# Designing a minibinder for a DUF4219 domain-containing protein

How do you cover a greasy patch without stranding the charges around it? That is the problem posed by this site on a DUF4219 domain-containing protein from rosids, where exposed aromatic and aliphatic side chains lie among lysines and acids, beside a proline-rich loop.

The target sequence: MANTIQPSSIPIPIFNGKNYDFWSTKMKIYFTFQDLWDMIEERFSTPEDTSSLTSAQKKELKENKQKNSKTLFILQQVVIDTIFLRIMGATTTKEAWTTVQEDFKGSEKVRAVK

The starting design, a helical minibinder of 93 residues: DREKKDIIDALKKIVKSLKKLRKNPGKESAKSDFMISLDDLTDAFDAFPGKTDDAEDALHDVFEWAYLFAKTRDESYFKAFLKYVAKFLDELD

Here is the predicted structure of the unmutated complex.
């Protein structure tokens, strides 16, 4: 069945653990072009109890969960295996992004300082 | 000096694709060309001998201004992008 949504021909920046600052900016641009950067910039929260939400609130929650899953999947596909292992337990894109950022941001500058 | 020519060629493609995005922000081919050109630029920079921290910092600024222009289409960011391209090229000498 060839009716799957064709997302984009825009190439996705690959992260191999080097040049984090250049990669993160390219990835920021990519997510911005895909209208996905909000999953990282903004706080996406899932309420503990959904039984009191209105139908409109439930729909919005579902759409945000789907958007987060898409964005998280993309991030997981563009990192090498050793980095994937660090983020495979993340349930939100912001969590995964923050893990990569904390592990790699400034690593080149820290080496230069020493 | 092949490495500097590759950098300049990538910068020219970035400018061309940003001008297309200014006209039509949703143009997929311009978005694709822009992302490819960023990769070409970092590849050429990685291969460039004797690059300094100042050149690397200037290149990060080039990327940030290009991102801000692509996101907002505010002409002040395009002017800053061009200014920092010139600063980056000066840092390569």
């Amino acid at each position: 069945m060839a009716n799957t949504i064709q997302p984009s021909s825009i190439p996705i920046p690959i992260f191999n653990g080097k040049n984090y600052d250049f990669w993160s900016t390219k990835m920021k641009i990519y997510f911005t072009f895909q209208d996905l950067w909000d999953m990282i910039e903004e706080r996406f929260s899932t309420p503990e109890d959904t039984s009191s939400l209105t139908s409109a609130q439930k729909k919005e929650l579902k759409e945000n969960k789907q958007k987060n899953s898409k964005t998280l999947f993309i991030l997981q596909q563009v990192v090498i295996d050793t980095i994937f292992l660090r983020i495979m337990g993340a349930t939100t894109t912001k969590e995964a992004w923050t893990t990569v950022q904390e592990d790699f941001k400034g690593s080149e500058k820290v080496r230069a300082v020493k | 000096d092949r490495e500097k020519k590759d950098i300049i060629d990538a910068l020219k493609k970035i400018v061309k694709s940003l001008k297309k995005l200014r006209k039509n922000p949703g143009k997929e081919s311009a978005k694709s060309d822009f992302m490819i050109s960023l990769d070409d630029l970092t590849d050429a920079f990685d291969a460039f001998p004797g690059k300094t921290d100042d050149a690397e910092d200037a290149l990060h600024d080039v990327f940030e201004w290009a991102y801000l222009f692509a996101k907002t289409r505010d002409e002040s960011y395009f002017k800053a992008f061009l200014k920092y391209v010139a600063k980056f090229l000066d840092e390569l000498d």

Every structure and outcome here is a prediction, and none rests on a binding measurement. Each step changes the reference, meaning the best design so far. Changed residues always belong to the binder, and their partners are marked as the target's.

## Step 1: I36T/K71I

What does I36T/K71I do, when I36 on helix 2 rests against target P11 and K71 on helix 3 against target T32? Predicted affinity decreases sharply, and the start remains the reference. No reliable bound arrangement emerges, so contacts cannot tell us which change is responsible.

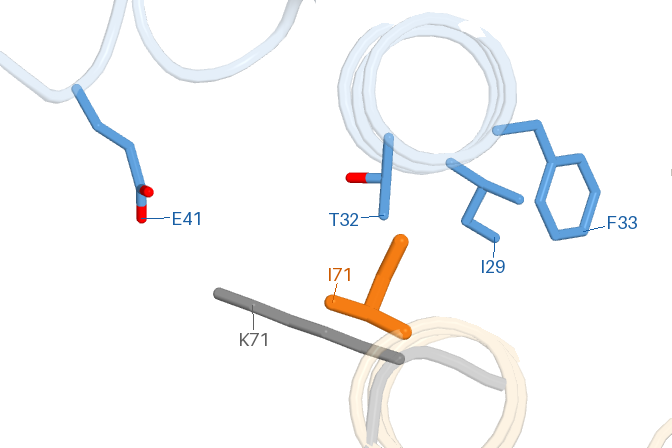
K71I, overlaid on the reference pose near target I29, T32, F33 and E41, with the old side chain gray, the new one orange and target residues blue. Dashes in these pictures mark polar contacts in a single prediction; the text counts only contacts that most of the models share.

## Step 2: E28K/E56Q

On helix 2, E28 grazes target S8 and I10, while E56 on helix 3 lies against target F22. What if both acids go? The design ranks worse and is dropped. Q56 still meets target F22, but K28 finds no lasting partner. Despite new polar contacts elsewhere, binder K31 loses target I10 and binder M35 loses target P13, so a looser hold on the loop may be the cost.

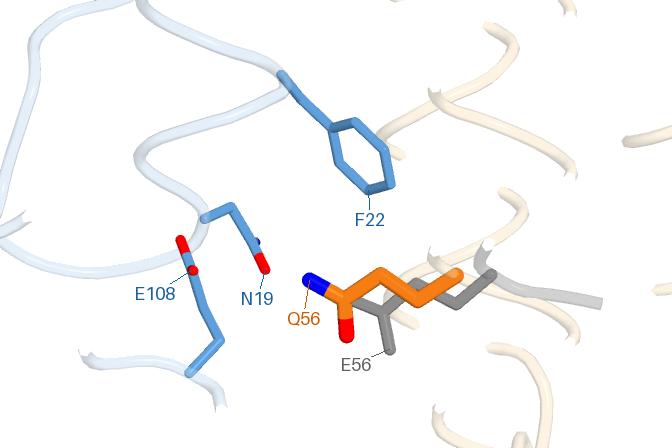
E56Q beside target N19, F22 and E108.

## Step 3: G26K/S32A

G26 sits in a binder loop with no stable target contact, and S32 on helix 2 touches target I10. Does G26K/S32A matter? Predicted affinity is essentially unchanged, and the reference stays. K26 gains no partner, and A32 touches target I10 as serine did, suggesting that the hydroxyl is dispensable.

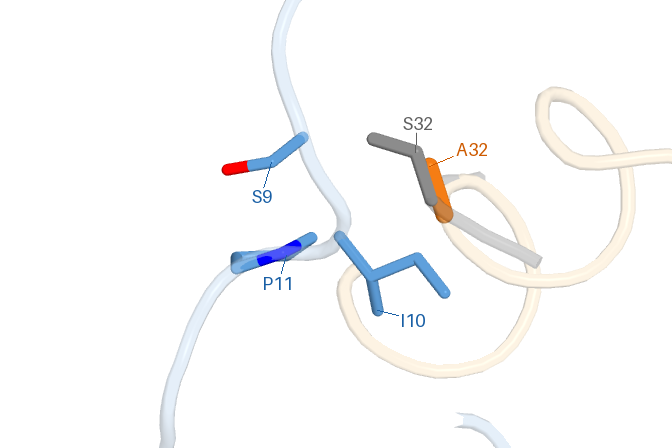
S32A beside target S9, I10 and P11.

## Step 4: E28R/F45I/F63Y/E64D

On helix 3, F63 lies across target F22, T25 and K26, and E64 forms a salt bridge with target K28. E28 only skims the target loop, and F45 has no regular partner. What comes of changing all four? The variant ranks far worse and is discarded. It cannot be placed with confidence; an added hydroxyl at 63 or a shorter acid at 64 could be at fault, but neither is tested alone.

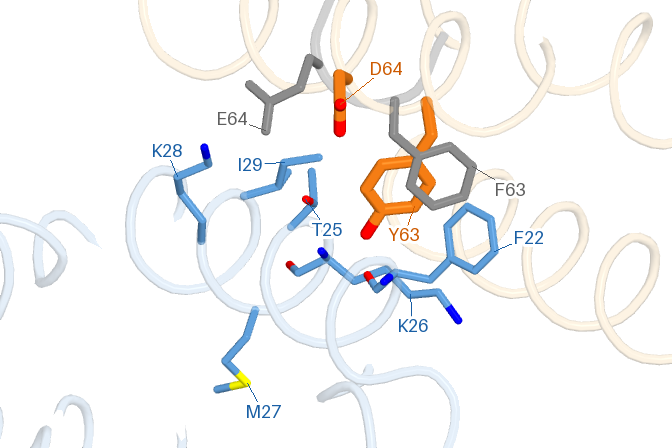
F63Y/E64D, overlaid on the reference pose near target F22, T25, K26 and K28.

## Step 5: L21V/S32A

What happens when L21V/S32A trims two side chains, L21 on helix 1 against target F33 and S32 against target I10? Predicted affinity increases, and this becomes the reference. V21 now only brushes target F33, while A32 keeps its partner. On helix 3, D57 gains a salt bridge to target R111, E64 meets target T25 and Y67 meets target W37. Less bulk may let the binder settle differently. The neutral step 3, which included S32A, points indirectly to L21V.

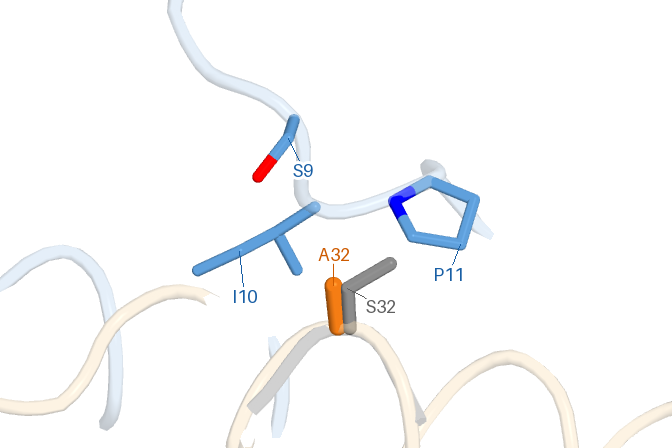
S32A with target S9, I10 and P11.

## Step 6: K31E/I36Y

On helix 2, K31 leans on target I10 and F33, and I36 on target P11. How do a charge reversal and a new ring fare? The ranking hardly moves, and neither is kept. Y36 still covers target P11, while E31 retains only target F33. Packing gained elsewhere may offset the lost bridge to target R111 and the approach of binder E56 to the like-charged target E108.

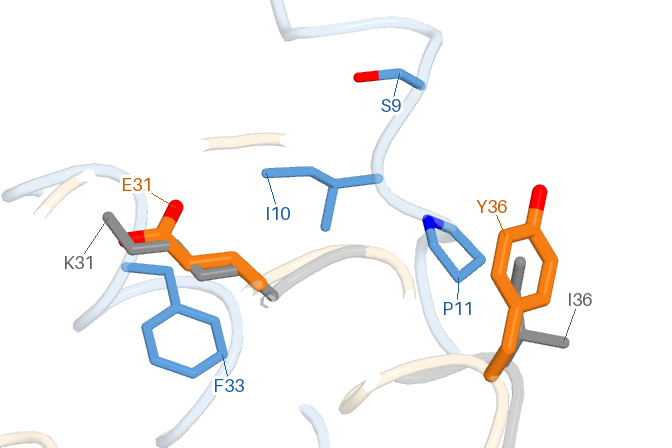
K31E/I36Y beside target S9, I10, P11 and F33.

## Step 7: F34L/A70V

F34 on helix 2 contacts target I29 and F33, and A70 on helix 3 also meets target F33. What if the first shrinks while the second grows? This pair ranks better and joins the reference. L34 keeps only target F33, V70 reaches target T32 as well as F33, and binder V21 closes in on the same ring. Together the aliphatic side chains probably make a snugger socket for it.

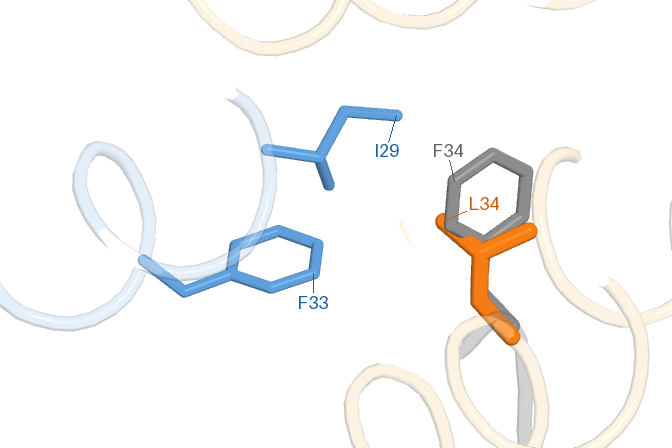
F34L beside target I29 and F33.

## Step 8: M35F/T42F/F63W/K71R

M35 on helix 2 reaches from target I10, P11 and P13 to target K26, I29, Y30 and F33. T42 and F63 both engage target F22 and K26, and K71 now pairs with target E41. What does enlarging all four do? It brings a large decrease in predicted affinity, and the reference stands. No dependable pose is found, so crowding is a plausible but unconfirmed explanation.

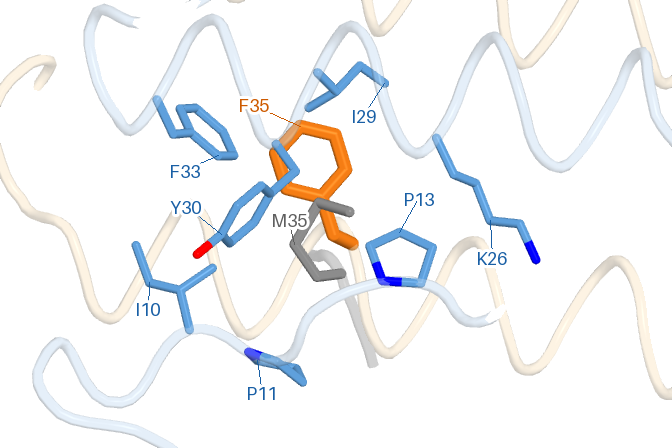
M35F, overlaid on the reference pose among target I10, P11, P13, K26, I29, Y30 and F33.

## Step 9: E64N/Y67E

E64 hydrogen-bonds to target T25 and bridges to target K28. Nearby on helix 3, Y67 lies against target K28, I29 and W37, with a hydrogen bond to the tryptophan. How does E64N/Y67E compare? It ranks worse and is left behind. N64 keeps its hydrogen bond but has no salt bridge, and E67 touches target T25, K28 and I29 but not W37. Losing the charge pair, the ring or both likely explains the drop.

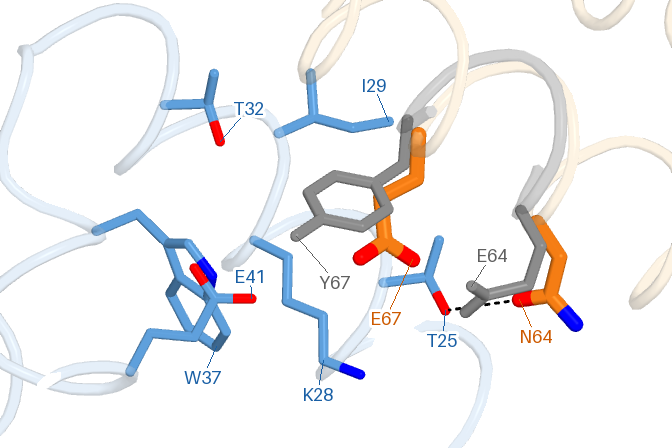
E64N/Y67E near target T25, K28, I29 and W37.

## Step 10: M35F/K71R

What about M35F/K71R alone, with M35 nestled between the target's loop and helix and K71 paired with target E41? Predicted affinity decreases steeply, and the pair is rejected. R71 preserves the salt bridge and adds target T32 and W37. F35 gains target I12 but loses target P11, P13, I29 and F33. The likelier culprit is a rigid ring failing to follow a groove that flexible methionine fits, though the two changes are not separated.

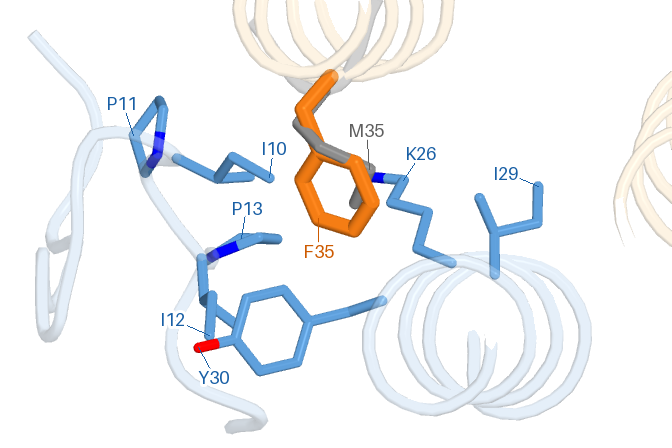
M35F among target I10, I12, K26, I29 and Y30.

## Step 11: I36F/H60K

I36 covers target P11, and H60 on helix 3 sits against target D21 and F22. Where does I36F/H60K land? About level with the reference, which stays. Both new residues keep those contacts, and K60 adds a salt bridge to target D21. Such a bridge may earn little because both charges must give up some water to form it.

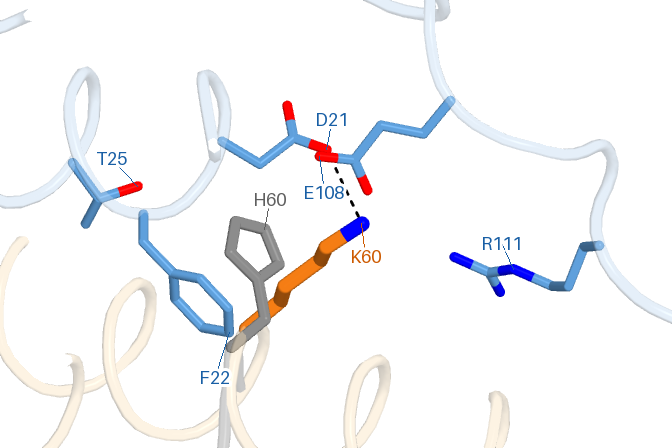
H60K near target D21, F22 and T25.

## Step 12: L34Q/T42E/Y67Q/K71H

L34 touches target F33, T42 hydrogen-bonds to target K26, Y67 spans target K28, I29 and W37, and K71 pairs with target E41. What follows from putting new polar residues at all four? The result ranks far worse and is not kept. With no trustworthy pose the cause is uncertain, though stripping hydrophobic cover from target F33 and I29 could be costly.

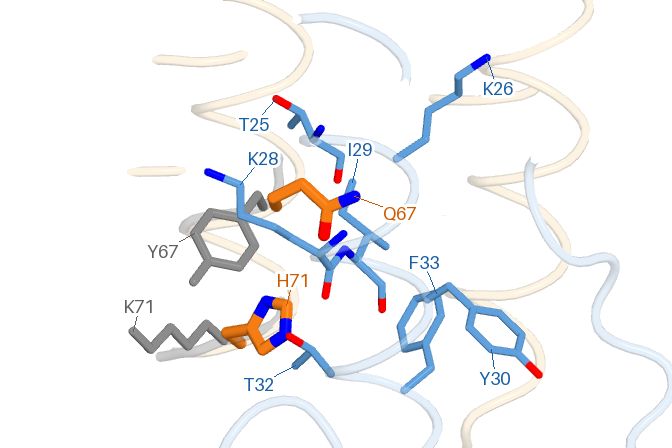
Y67Q/K71H, overlaid on the reference pose near target K28, I29, T32 and F33.

## Step 13: H60L/F63M

H60 meets target D21 and F22, and F63 meets target F22, T25 and K26. Does replacing both rings make a difference? Predicted affinity holds steady, as does the reference. L60 and M63 keep the same partners, and binder D46 gains a hydrogen bond to target N19. This patch seems to accept hydrophobic bulk without needing a ring.

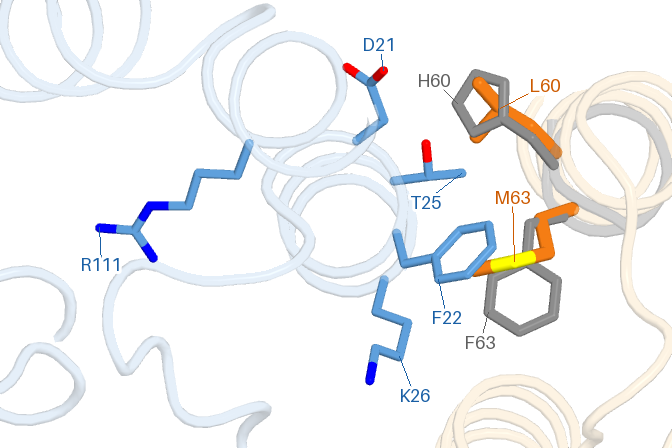
H60L/F63M beside target D21, F22, T25 and K26.

## Step 14: D39V/D53L/D57G/F63M

D39 on helix 2 forms a salt bridge with target K26, while D53 and D57 on helix 3 just reach target R111. What if these acids go, along with the F63 ring over target F22, T25 and K26? The design ranks about the same and is not adopted. V39 touches target T4, L53 and G57 lack partners, and M63 retains the ring's contacts. The bridge may be dispensable, or offset by binder T42 and D46 gaining contacts with target K26 and N19.

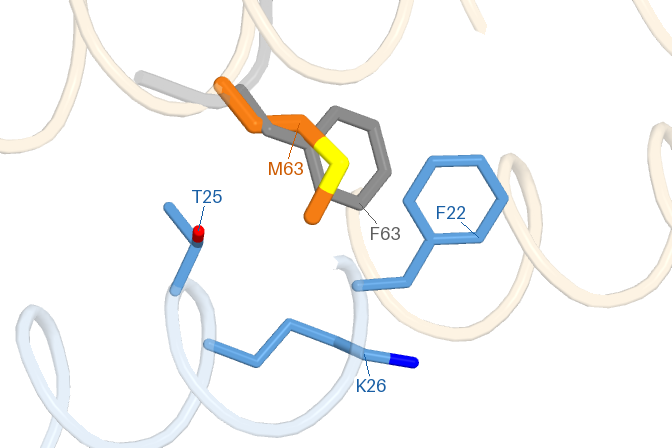
F63M against target F22, T25 and K26.

## Step 15: E28Y/D39W/D53W/D57Q

Of these four acids, D39 pairs with target K26, E28 grazes target I10, and D53 and D57 skim target R111. How do larger, neutral replacements perform? Predicted affinity decreases, so the reference is retained. Y28 engages target S8 and I10, W39 meets target P11, and W53 and Q57 make no lasting contact. Binder M35 loses target P11 and P13, and binder K31 loses target I10, suggesting that the new rings displace existing loop contacts.

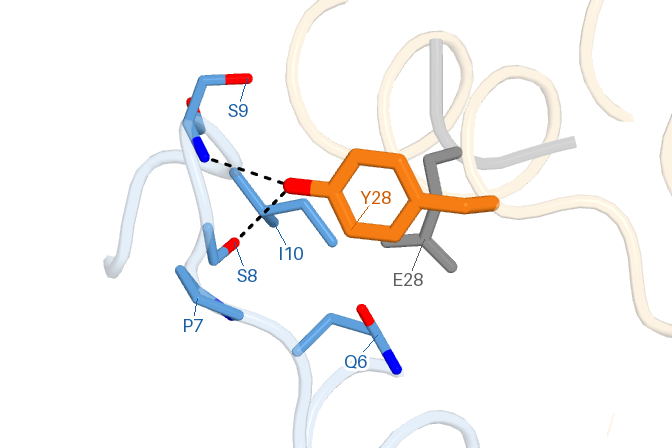
E28Y beside target Q6, P7, S8, S9 and I10.

## Step 16: K31E/L38M/D46N/L59M

Along helix 2, K31 touches target I10 and F33, L38 touches target K26 and D46 brushes target N19; L59 on helix 3 meets target F22. What is the effect of changing all four? There is no real shift in rank, and none carries forward. M38 adds target I29, N46 hydrogen-bonds to target N19, and M59 keeps its partner. E31 loses target I10 and binder M35 loses target P11, so gains and losses may cancel.

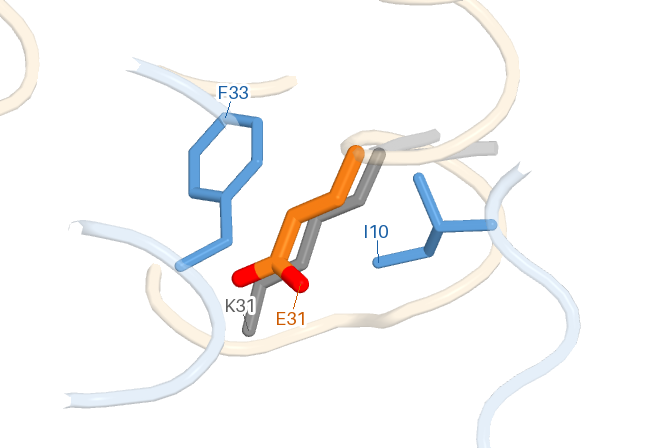
K31E beside target I10 and F33.

## Step 17: E28Y/A32I

A32 rests on target I10, which E28 only just reaches. How does the design respond to the bulkier E28Y/A32I? Predicted affinity stays about where it was, leaving the reference in place. I32 touches target S9 and I10, while Y28 has no consistent partner this time. This edge probably has spare room but little to reward filling it.

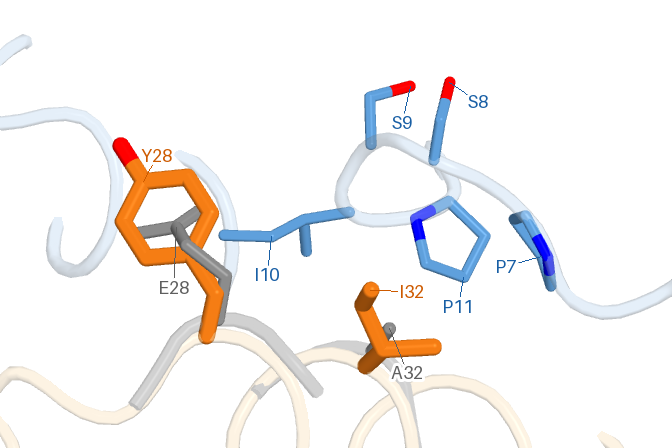
E28Y/A32I along target P7, S8, S9, I10 and P11.

## Step 18: A32Y/F45L

And A32Y/F45L, with A32 against target I10 and F45, further along helix 2, in faint contact with target F22? It ranks alongside the reference without replacing it. Y32 shifts to target S9 and P11, and L45 remains marginal. Position 32 again appears open enough for side chains of very different sizes.

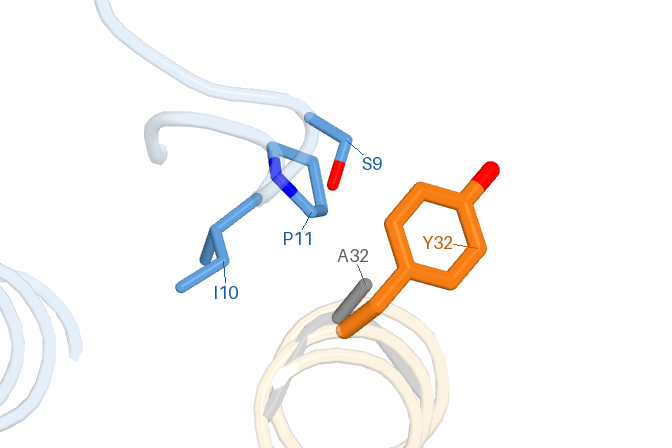
A32Y beside target S9, I10 and P11.

## Step 19: D1S/K12N/H60L/Y67F

D1 at the binder's tip and K12 on helix 1 have no stable target contacts. H60 touches target D21 and F22, while Y67 covers target K28, I29 and W37 and hydrogen-bonds to the last. What do these four changes bring? Predicted affinity increases, giving a new reference. S1 and N12 remain unengaged, and L60 and F67 keep the same packing partners, minus the hydrogen bond. The contacts do not explain the gain. Less polar side chains may be cheaper to bury, but H60L was part of a neutral pair in step 13, and no single change can take the credit.

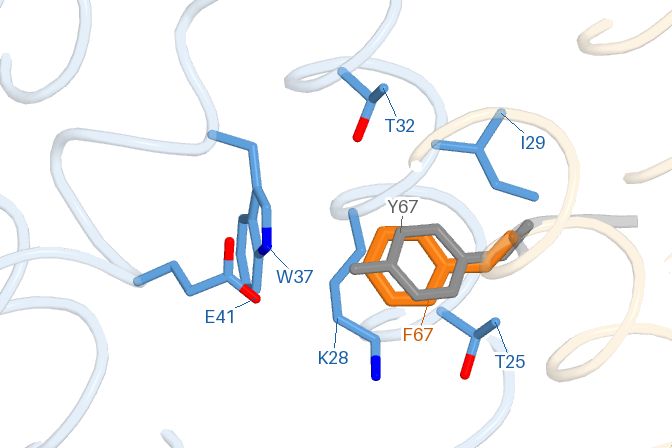
Y67F among target K28, I29, T32 and W37.

## The resulting design

The best design comes from step 19 and carries D1S/K12N/L21V/S32A/F34L/H60L/Y67F/A70V. It ranks far better than the start, and its interface is predicted with confidence.

Its sequence: SREKKDIIDALNKIVKSLKKVRKNPGKESAKADLMISLDDLTDAFDAFPGKTDDAEDALLDVFEWAFLFVKTRDESYFKAFLKYVAKFLDELD

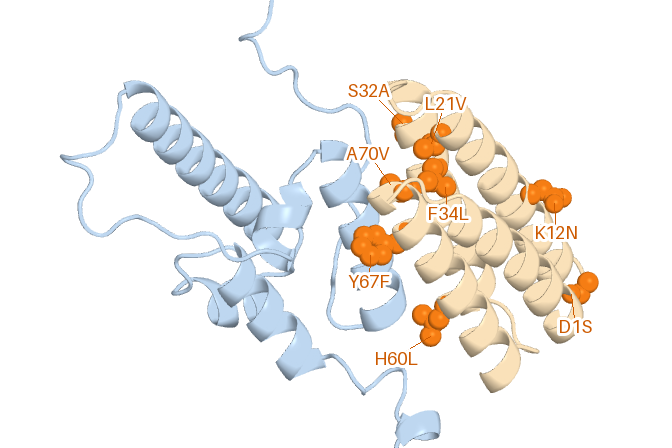
The whole final complex, with the target pale blue, the binder pale orange and side chains that differ from the start as orange spheres.

## What this target wants from a binder

The predictions favor a closely fitted hydrophobic face on binder helices 2 and 3. At its center, flexible M35 links the target's loop to its helix. Modest aliphatic side chains at binder positions 21, 34 and 70 surround target F33, and a ring at binder 67, with no need for a hydroxyl, covers target K28, I29 and W37. Binder L59, L60 and F63 cover target F22, with methionine tolerated at 59 and 63.

Around this face, the favored design keeps T42 hydrogen-bonded to target K26, E64 paired with target K28 and K71 paired with target E41. Salt bridges from binder 39, 57 and 60 look more optional, and positions 32 and 36 accept larger hydrophobic residues without predicted gain.

Because changes always come in groups, the warnings are inferences. The predictions disfavor a rigid ring at binder 35, several enlarged central residues at once, polar replacements for the hydrophobic residues at 34 and 67, and changes at the rim that pull M35 and K31 away from the target's loop without making up for it elsewhere.